Scientist: The starting design is an antibody Fv against the sulfur carrier protein ThiS from Castellaniella.

Target: MNPDDTNPTPNIITVHVNGQPLTVPAGSSLLQVLTHLTAGAEEVDSGRIATALNGQHIARGLRDQTLLTQGDHITTFEPITGG

Starting design: VH: QVQLVQSGAEVKKPGASVKVSCKAFGYTFTTGNIHWVRQAPGQGLEWVGWINTIFGTTRYAQKFQGRVTMTRDTSISTAYMELSRLRSDDTAVYYCARADFYAPASLNSWGQGTMVTVSS VL: DIQMTQSPSSVSASVGDRVTIACQASQYSGNNLNWYQQRPGKAPQLLIYKASTLQSGVPSRFSGSGSGTDFTLTINSLQPEDFATYYCQQQRLSLFTFGGGTKLEIK

This is the structural model for those sequences.
């Protein structure tokens, strides 16, 4: 690749969702990742998903301020009461 | 710059299948989901479905359930849509489009379209 | 299923006019409503996402408003390149639905 390429190289990090690696832009929030995986539904319709970041449960209202770093592990699961 | 390049026009008979490809350039393929949208001549846009490029999971519009299959090959940054049991009202331009990471409910990059003609 | 009703189906206008296009969803959208422009023979292009946010590179004469079920695209001071077909689109439950389109023609 030409080092003088005018296309900026995006700053990316690798996180893991349920054990699968996912590359996302650096500075991405947990909400952005969940929204990406659901084609936008997380903001409106998919509040039934519970999540943990590195073993710690993250409340739905905190997802937008929970910033991810390289190597973070995200676990998604349904709430106990929802199924 | 983000670019989606689709395979060429197809002419098919009723009952056949068609597989359209969509090759992505200028971004990391797994950071954006791929949608398929069709447009019959003189008609509006009709959403067909989408594929999650990381997991390969799909969602299809109800009218295409059972006839459409969307796949992807991450090693060549390419998405595919296959439509089976074609009939004349499947004649349309088929677009692939990308929903980027920051606006995943919208389609911010589009392929050039692939004309699929179904005629006897 | 979500129904998207777009009105009018066509509109005739002159350069410099202000044009308003409406989109109504049968189900609550919040702000998950987007607008696209399609010029003849071309692929659609995103104009506005999340009801009111302009896509990068879109002129400021385009604006979007509304929430819930009723949404509006406004073009202030219509230009010759704005004669095209406009589509709204909603996302709900990971499914996308387009409106029927509004063709904007030169008067």
């Amino acid at each position: 690749m030409n080092p003088d390429d005018t296309n900026p190289t995006p700053n990316i990090i690798t996180v893991h969702v349920n054990g699968q690696p996912l590359t996302v832009p650096a500075g991405s929030s947990l909400l952005q990742v969940l929204t990406h995986l659901t084609a936008g539904a997380e903001e409106v319709d998919s509040g039934r998903i519970a999540t943990a970041l590195n073993g710690q449960h993250i409340a739905r209202g905190l997802r937008d301020q929970t910033l991810l770093t390289q190597g973070d592990h995200i676990t998604t699961f349904e709430p106990i009461t929802g199924g | 710059q983000v670019q989606l390049v689709q395979s060429g026009a197809e002419v098919k008979k009723p009952g056949a299948s068609v597989k359209v490809s969509c090759k992505a350039f200028g971004y990391t393929f797994t950071t954006g989901n791929i949608h398929w949208v069709r447009q019959a001549p003189g008609q509006g846009l009709e959403w067909v479905g989408w594929i999650n490029t990381i997991f390969g999971t799909t969602r299809y519009a109800q009218k295409f359930q059972g006839r459409v299959t969307m796949t992807r090959d991450t090693s060549i940054s390419t998405a595919y849509m296959e439509l089976s049991r074609l009939r004349s009202d499947d004649t349309a331009v088929y677009y692939c489009a990308r929903a980027d990471f920051y606006a995943p409910a919208s389609l911010n990059s589009w392929g050039q379209g692939t004309m699929v003609t179904v005629s006897s | 299923d979500i129904q998207m009703t777009q009105s009018p189906s066509s509109v005739s206008a002159s350069v410099g006019d202000r044009v308003t296009i409406a989109c109504q969803a049968s189900q609550y959208s919040g702000n998950n409503l987007n607008w696209y422009q399609q010029r003849p023979g071309k692929a659609p292009q995103l104009l506005i996402y999340k009801a009111s946010t302009l896509q990068s590179g879109v002129p400021s004469r385009f604006s979007g408003s509304g929430s819930g079920t009723d949404f509006t695209l406004t073009i202030n001071s219509l230009q010759p390149e704005d004669f095209a077909t406009y589509y709204c689109q909603q996302q709900r439950l990971s499914l996308f639905t387009f409106g029927g389109g509004t063709k904007l023609e030169i008067k």

How does it sit?

Colleague: Heavy Phe101 lies against target Val24, Pro25, Ser28, Gln32, Val33 and His36, while CDR-H2 reaches the strand around target Leu22. Heavy Trp50, heavy Pro104 and light Phe96 surround target Ala39, just past a helix. Numbering is sequential along each chain. The structures and binding changes all come from a model's predictions, not from measurement.

Scientist: With that as the template, what does heavy Asn33→Pro/heavy Pro104→Leu/light Arg92→Lys do?

Colleague: It ranks lower. Heavy Asn33 hydrogen-bonds to the backbone of target His36, heavy Pro104 rests on target Thr35, His36 and Ala39, and light Arg92 grazes target Asp45. The variant has no reliable pose, and no single edit can be blamed.

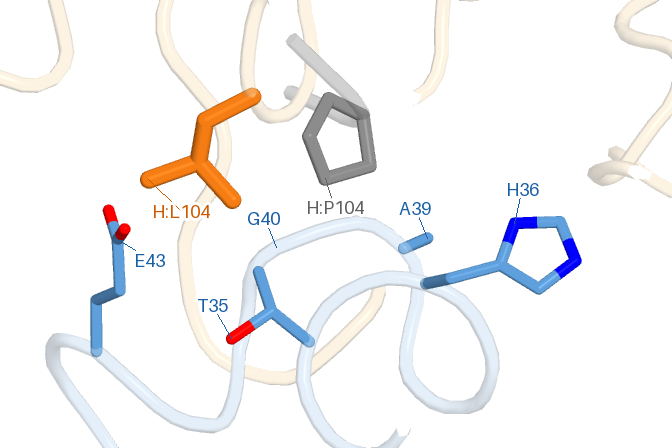
Heavy Pro104→Leu overlaid on the template's pose near target Thr35, His36 and Ala39, with the old side chain gray, the new one orange and target residues blue. Dashes in these pictures mark polar contacts in a single prediction; some don't hold up in repeat predictions, and the text doesn't count them.

Scientist: And heavy Tyr102→Thr, in CDR-H3?

Colleague: That is expected to hurt. The tyrosine lies against target Pro25. Threonine's placement is uncertain, but it probably cannot replace an aromatic face against a proline ring.

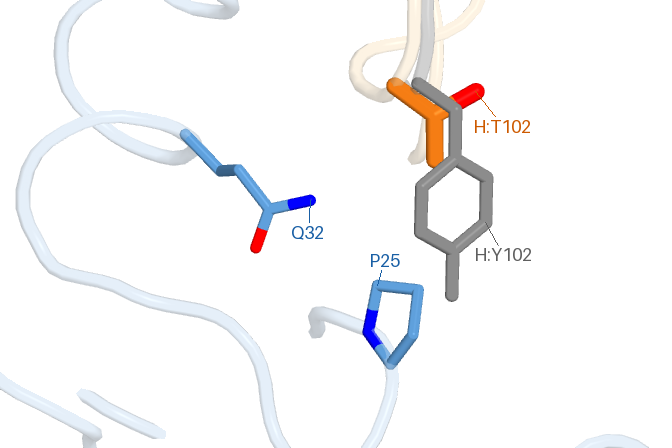
Heavy Tyr102→Thr overlaid on the template's pose, with target Pro25 and Gln32.

Scientist: What about light Phe96→Ile, in CDR-L3?

Colleague: Predicted affinity is lower. The phenylalanine covers target Ala39, and a shorter, branched side chain may not reach that small residue, though the new contacts are unresolved.

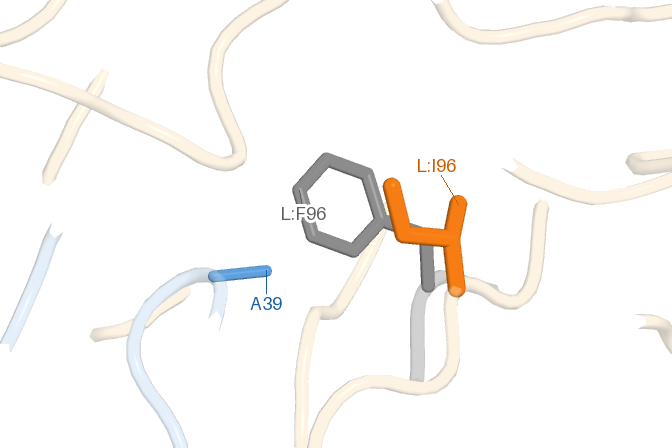
Light Phe96→Ile beside target Ala39.

Scientist: How does heavy Asn33→Asp fare in CDR-H1?

Colleague: It is computed to be unfavorable. No dependable pose emerges, but aspartate cannot donate a hydrogen bond to the backbone of target His36, and its charge may be costly to bury near target Ala39.

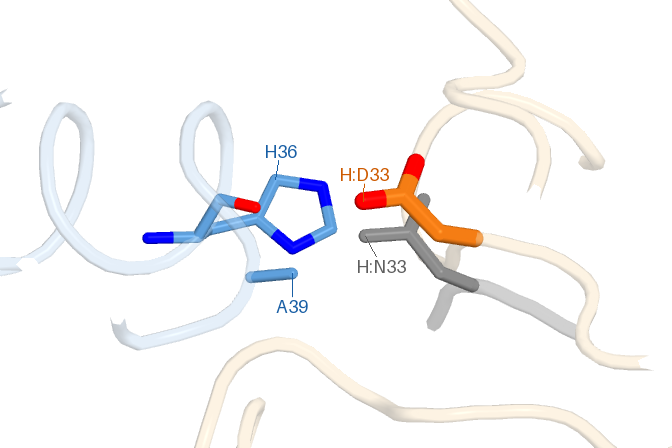
Heavy Asn33→Asp with target His36 and Ala39.

Scientist: What of heavy Phe101→Trp/light Leu93→Ile/light Ser94→Asp?

Colleague: It is a poorer predicted binder, with no settled pose. In the template, light Leu93 packs against target Asp45 and bonds to it through its own backbone, while light Ser94 hydrogen-bonds to the backbone of target Thr38. Disturbing these could matter, as could extra bulk at heavy 101.

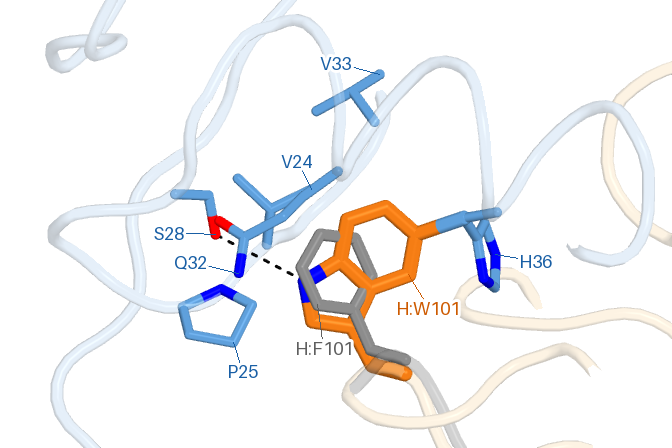
Heavy Phe101→Trp among target Val24, Pro25, Val33 and His36.

Scientist: And heavy Ile54→Met/heavy Phe55→Asn/light Leu93→Val?

Colleague: It ranks about the same, so the template stays. Methionine keeps the contact with target Leu22, but asparagine only brushes target Gln20 and Leu37, where phenylalanine packs. Valine lets go of target Asp45, the pose shifts, and light Lys50 loses its salt bridge to target Glu43. Those lost contacts appear dispensable.

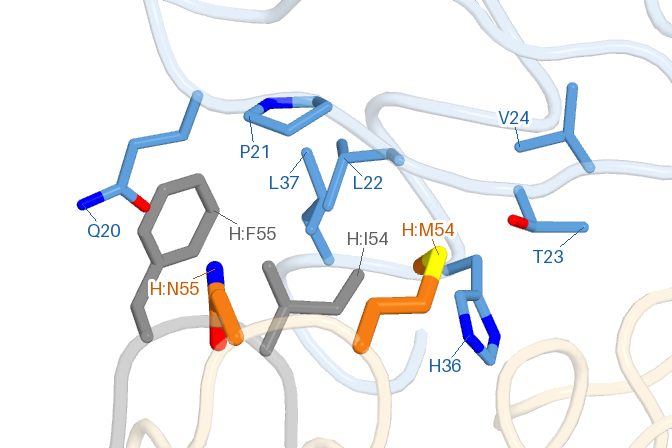
Heavy Ile54→Met/Phe55→Asn with target Gln20, Leu22 and Leu37.

Scientist: What does light Phe96→Met give?

Colleague: A lower rank, with uncertain contacts. Since neither methionine nor isoleucine substitutes, target Ala39 seems to want the flat ring here, beyond mere hydrophobicity.

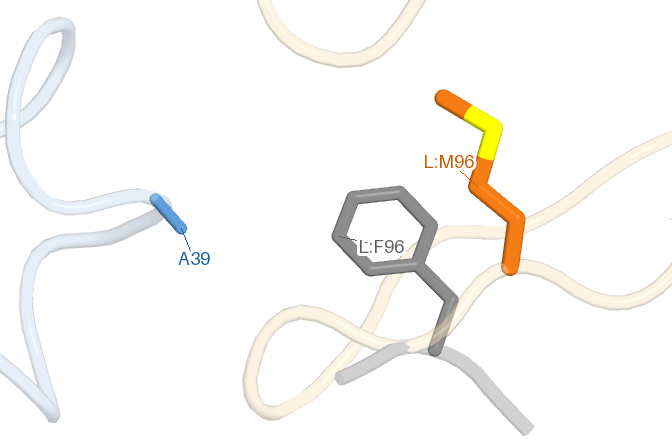
Light Phe96→Met beside target Ala39.

Scientist: How about heavy Asn33→Arg/heavy Phe101→Tyr/light Leu93→Phe?

Colleague: This step is expected to hurt. Two side chains at target His36 and one at target Asp45 all grow, so crowding is plausible, but there is no trustworthy pose to confirm it.

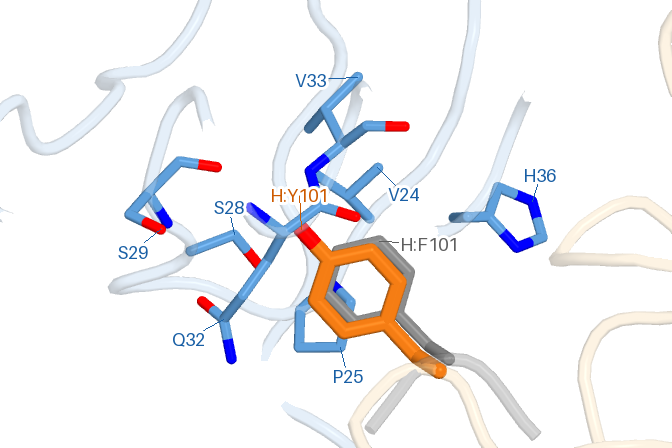
Heavy Phe101→Tyr overlaid on the template's pose, with target Val24, Ser28, Val33 and His36.

Scientist: And heavy Phe101→Ile alone?

Colleague: Predicted affinity is lower. The ring spans from target Val24 and Pro25 to the helix bearing Val33 and His36. Isoleucine cannot be placed reliably, and presumably fills that space less well.

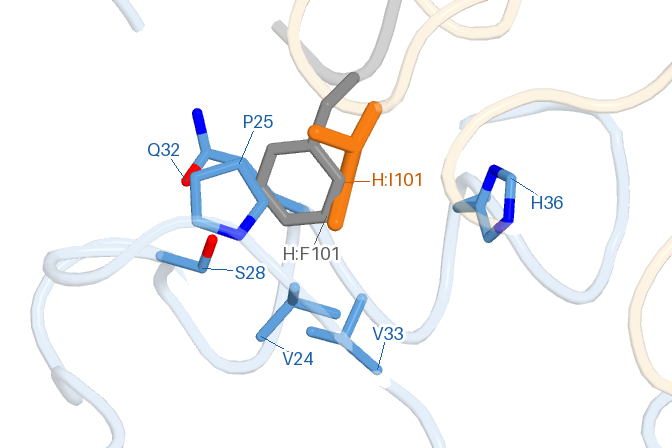
Heavy Phe101→Ile among target Val24, Pro25, Val33 and His36.

Scientist: What happens with light Arg92→Trp?

Colleague: It ranks lower. The arginine only skims target Asp45 and the variant's pose is unclear, so contacts explain little. Losing a positive charge near that acid may contribute.

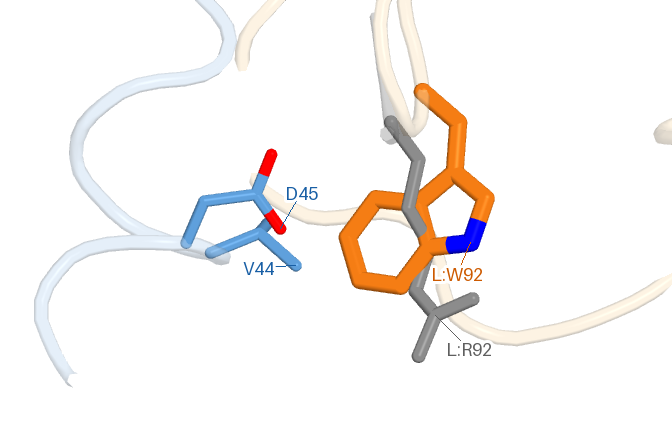
Light Arg92→Trp near target Val44 and Asp45.

Scientist: And heavy Phe101→His/light Ser29→Leu/light Leu93→Tyr?

Colleague: Together they are computed to be unfavorable, leaving the pose in doubt. Histidine brings polarity toward target Val24 and Val33, but its effect is inseparable from the bulkier light-chain residues near target Val44 and Asp45.

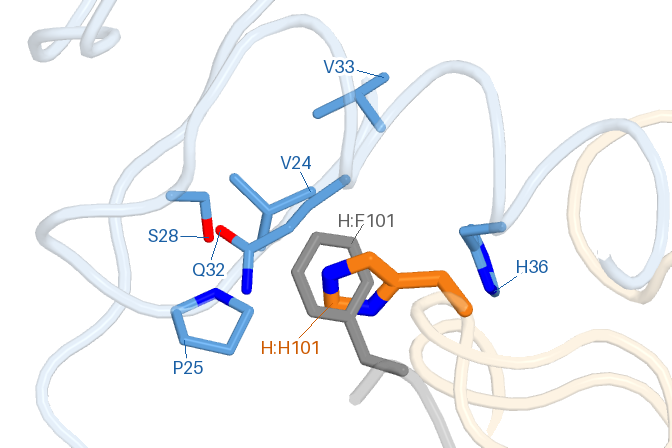
Heavy Phe101→His overlaid on the template's pose, with target Val24, Val33 and His36.

Scientist: What does light Ser94→Val do?

Colleague: It makes a poorer predicted binder. The new geometry is uncertain, but valine lacks the hydroxyl that bonds to the backbone of target Thr38, a likely cause.

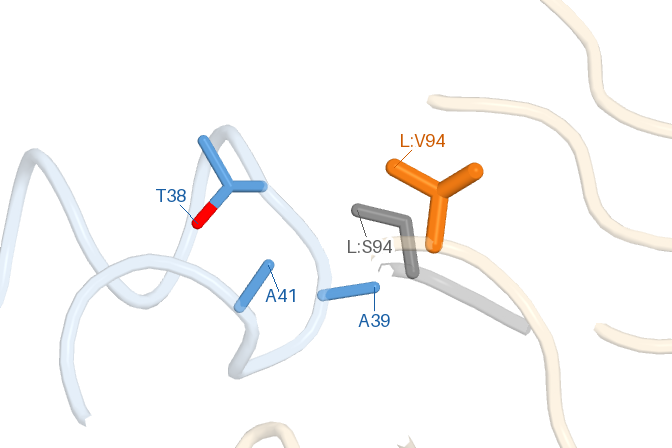
Light Ser94→Val overlaid on the template's pose, with target Thr38, Ala39 and Ala41.

Scientist: How about heavy Ala105→Leu, in CDR-H3?

Colleague: Predicted affinity is about unchanged, so the starting design remains the template. Alanine hardly reaches the target, whereas leucine meets target Thr35 and Ala39. The pose shifts, and light Gln91 trades packing on target Gly40 for a hydrogen bond to the Ala39 backbone. Heavy Pro104 leaves target Ala39 and the light Lys50 salt bridge breaks, so gains and losses may cancel.

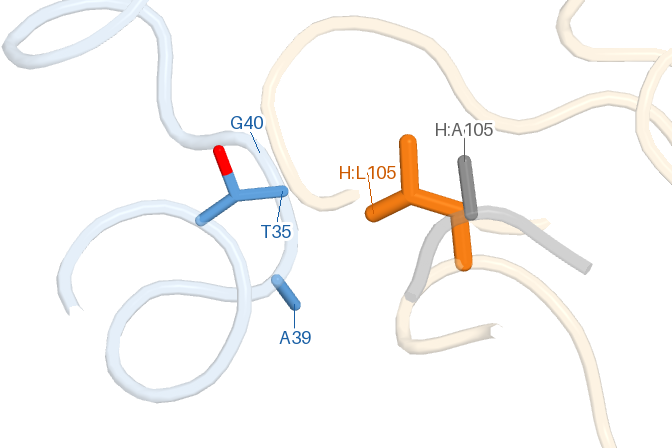
Heavy Ala105→Leu with target Thr35, Ala39 and Gly40.

Scientist: And heavy Thr31→Leu, in CDR-H1?

Colleague: It ranks higher and becomes the template. Threonine just brushes target Thr23 and His36, while leucine packs against target Leu22 and Thr23. The backbone of heavy Thr30 also gains a hydrogen bond to target His36. The longer nonpolar side chain seems to close a gap against the strand.

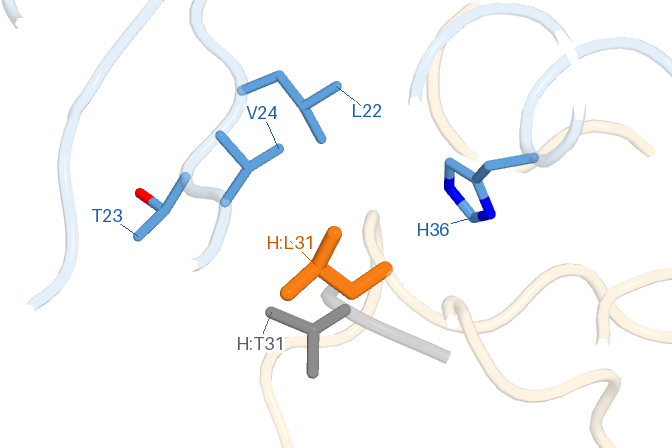
Heavy Thr31→Leu with target Leu22, Thr23, Val24 and His36.

Scientist: What about heavy Phe55→Leu, in CDR-H2?

Colleague: It is expected to help, and is carried forward. Phenylalanine touches target Val17, Asn18, Gln20 and Leu37, while leucine keeps only Gln20. Heavy Thr30 now hydrogen-bonds to target Thr23 instead of His36, and heavy Asn52 loses its bond to the backbone of target Leu37. These contacts do not readily explain the gain.

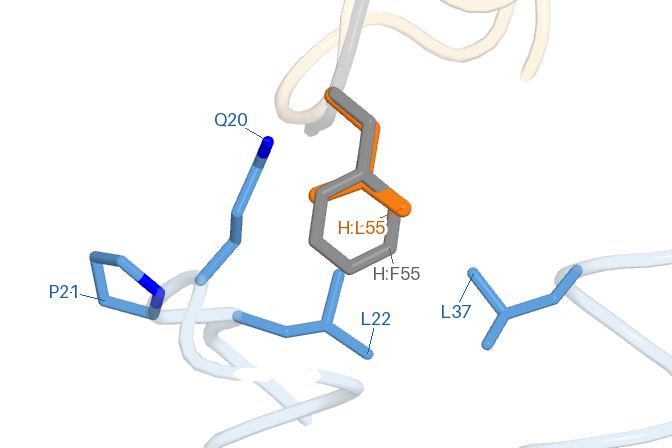
Heavy Phe55→Leu with target Gln20, Leu22 and Leu37, the old binder overlaid on the new pose.

Scientist: And heavy Pro104→His?

Colleague: Predicted affinity is far lower, with no credible pose. Proline fits against target Thr35, His36 and Ala39 at the helix end. Histidine probably crowds that spot and removes a restraint on the shape of CDR-H3.

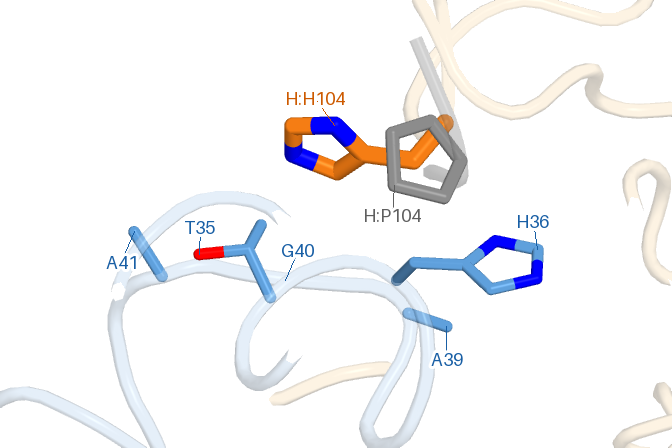
Heavy Pro104→His with target Thr35, His36, Ala39 and Gly40.

Scientist: What does heavy Asn33→Leu/Asn52→Leu/Ala103→Asn do?

Colleague: It gives a better predicted binder, the new template. Heavy Leu33 gives up the bond to target His36 and packs against target Ala39, as does light Phe96, while the backbone of heavy Gly32 bonds to His36 instead. Heavy Leu52 settles on target His36 and Leu37, which asparagine only grazes. Heavy 103 still scarcely meets target Asn2.

Heavy Thr30 loses its bond to target Thr23 and heavy Trp50 leaves target Thr38, but heavy Asp100 escapes the like charge of target Asp5. Added nonpolar packing plausibly drives the gain, though no edit is isolated.

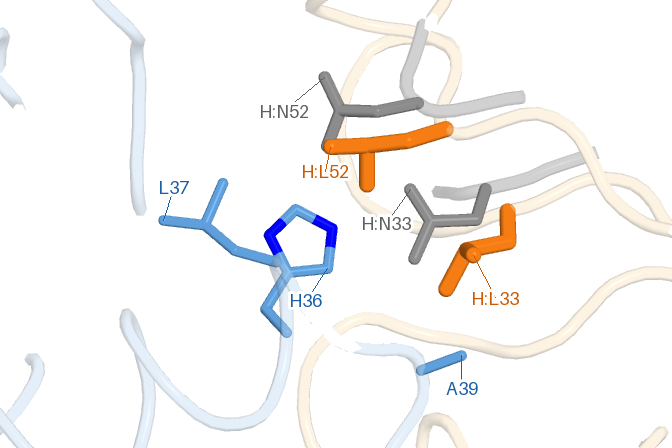
Heavy Asn33→Leu/Asn52→Leu with target His36, Leu37 and Ala39.

Scientist: And heavy Asn108→His, in CDR-H3?

Colleague: It is computed to be roughly neutral and is not kept. Asparagine skims target Asn2 and Asp4, and histidine only Asn2. Heavy Val2 gains packing on target Pro8 and light Gln55 a hydrogen bond to target Asp5, without evident benefit.

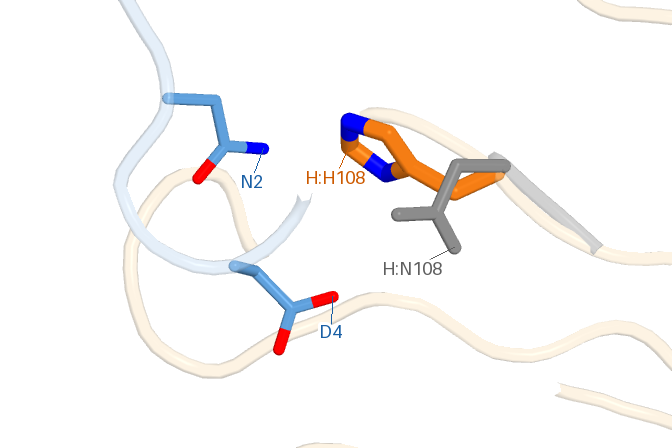
Heavy Asn108→His near target Asn2 and Asp4.

Scientist: Which design ranks best overall?

Colleague: The one carrying heavy Thr31→Leu/Asn33→Leu/Asn52→Leu/Phe55→Leu/Ala103→Asn. It ranks far higher than the start, and its interface is predicted with confidence.

Final design: VH: QVQLVQSGAEVKKPGASVKVSCKAFGYTFTLGLIHWVRQAPGQGLEWVGWILTILGTTRYAQKFQGRVTMTRDTSISTAYMELSRLRSDDTAVYYCARADFYNPASLNSWGQGTMVTVSS VL: DIQMTQSPSSVSASVGDRVTIACQASQYSGNNLNWYQQRPGKAPQLLIYKASTLQSGVPSRFSGSGSGTDFTLTINSLQPEDFATYYCQQQRLSLFTFGGGTKLEIK

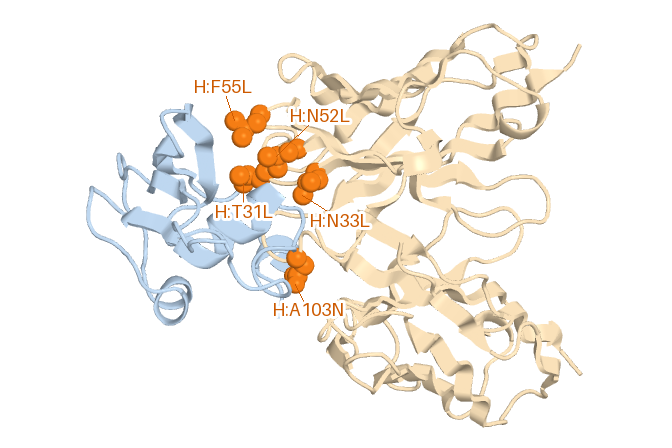
The whole final complex, with the target pale blue, the binder pale orange and side chains that differ from the start as orange spheres.

Scientist: So what does this target want from a binder?

Colleague: The predictions favor a closely fitted nonpolar core: heavy Phe101 between the target's strand and helix, heavy Tyr102 on target Pro25, compact heavy Pro104 at the helix end, and light Phe96 on target Ala39. They also favor keeping the light Ser94 hydroxyl for the backbone of target Thr38, and arginine at light 92.

Around that core they prefer leucine at heavy 31 and 55, and at heavy 33 and 52 as part of a combined step. They argue against aspartate at heavy 33, tryptophan at light 92, valine at light 94, removing the core's aromatic rings and, most strongly, histidine in place of heavy Pro104.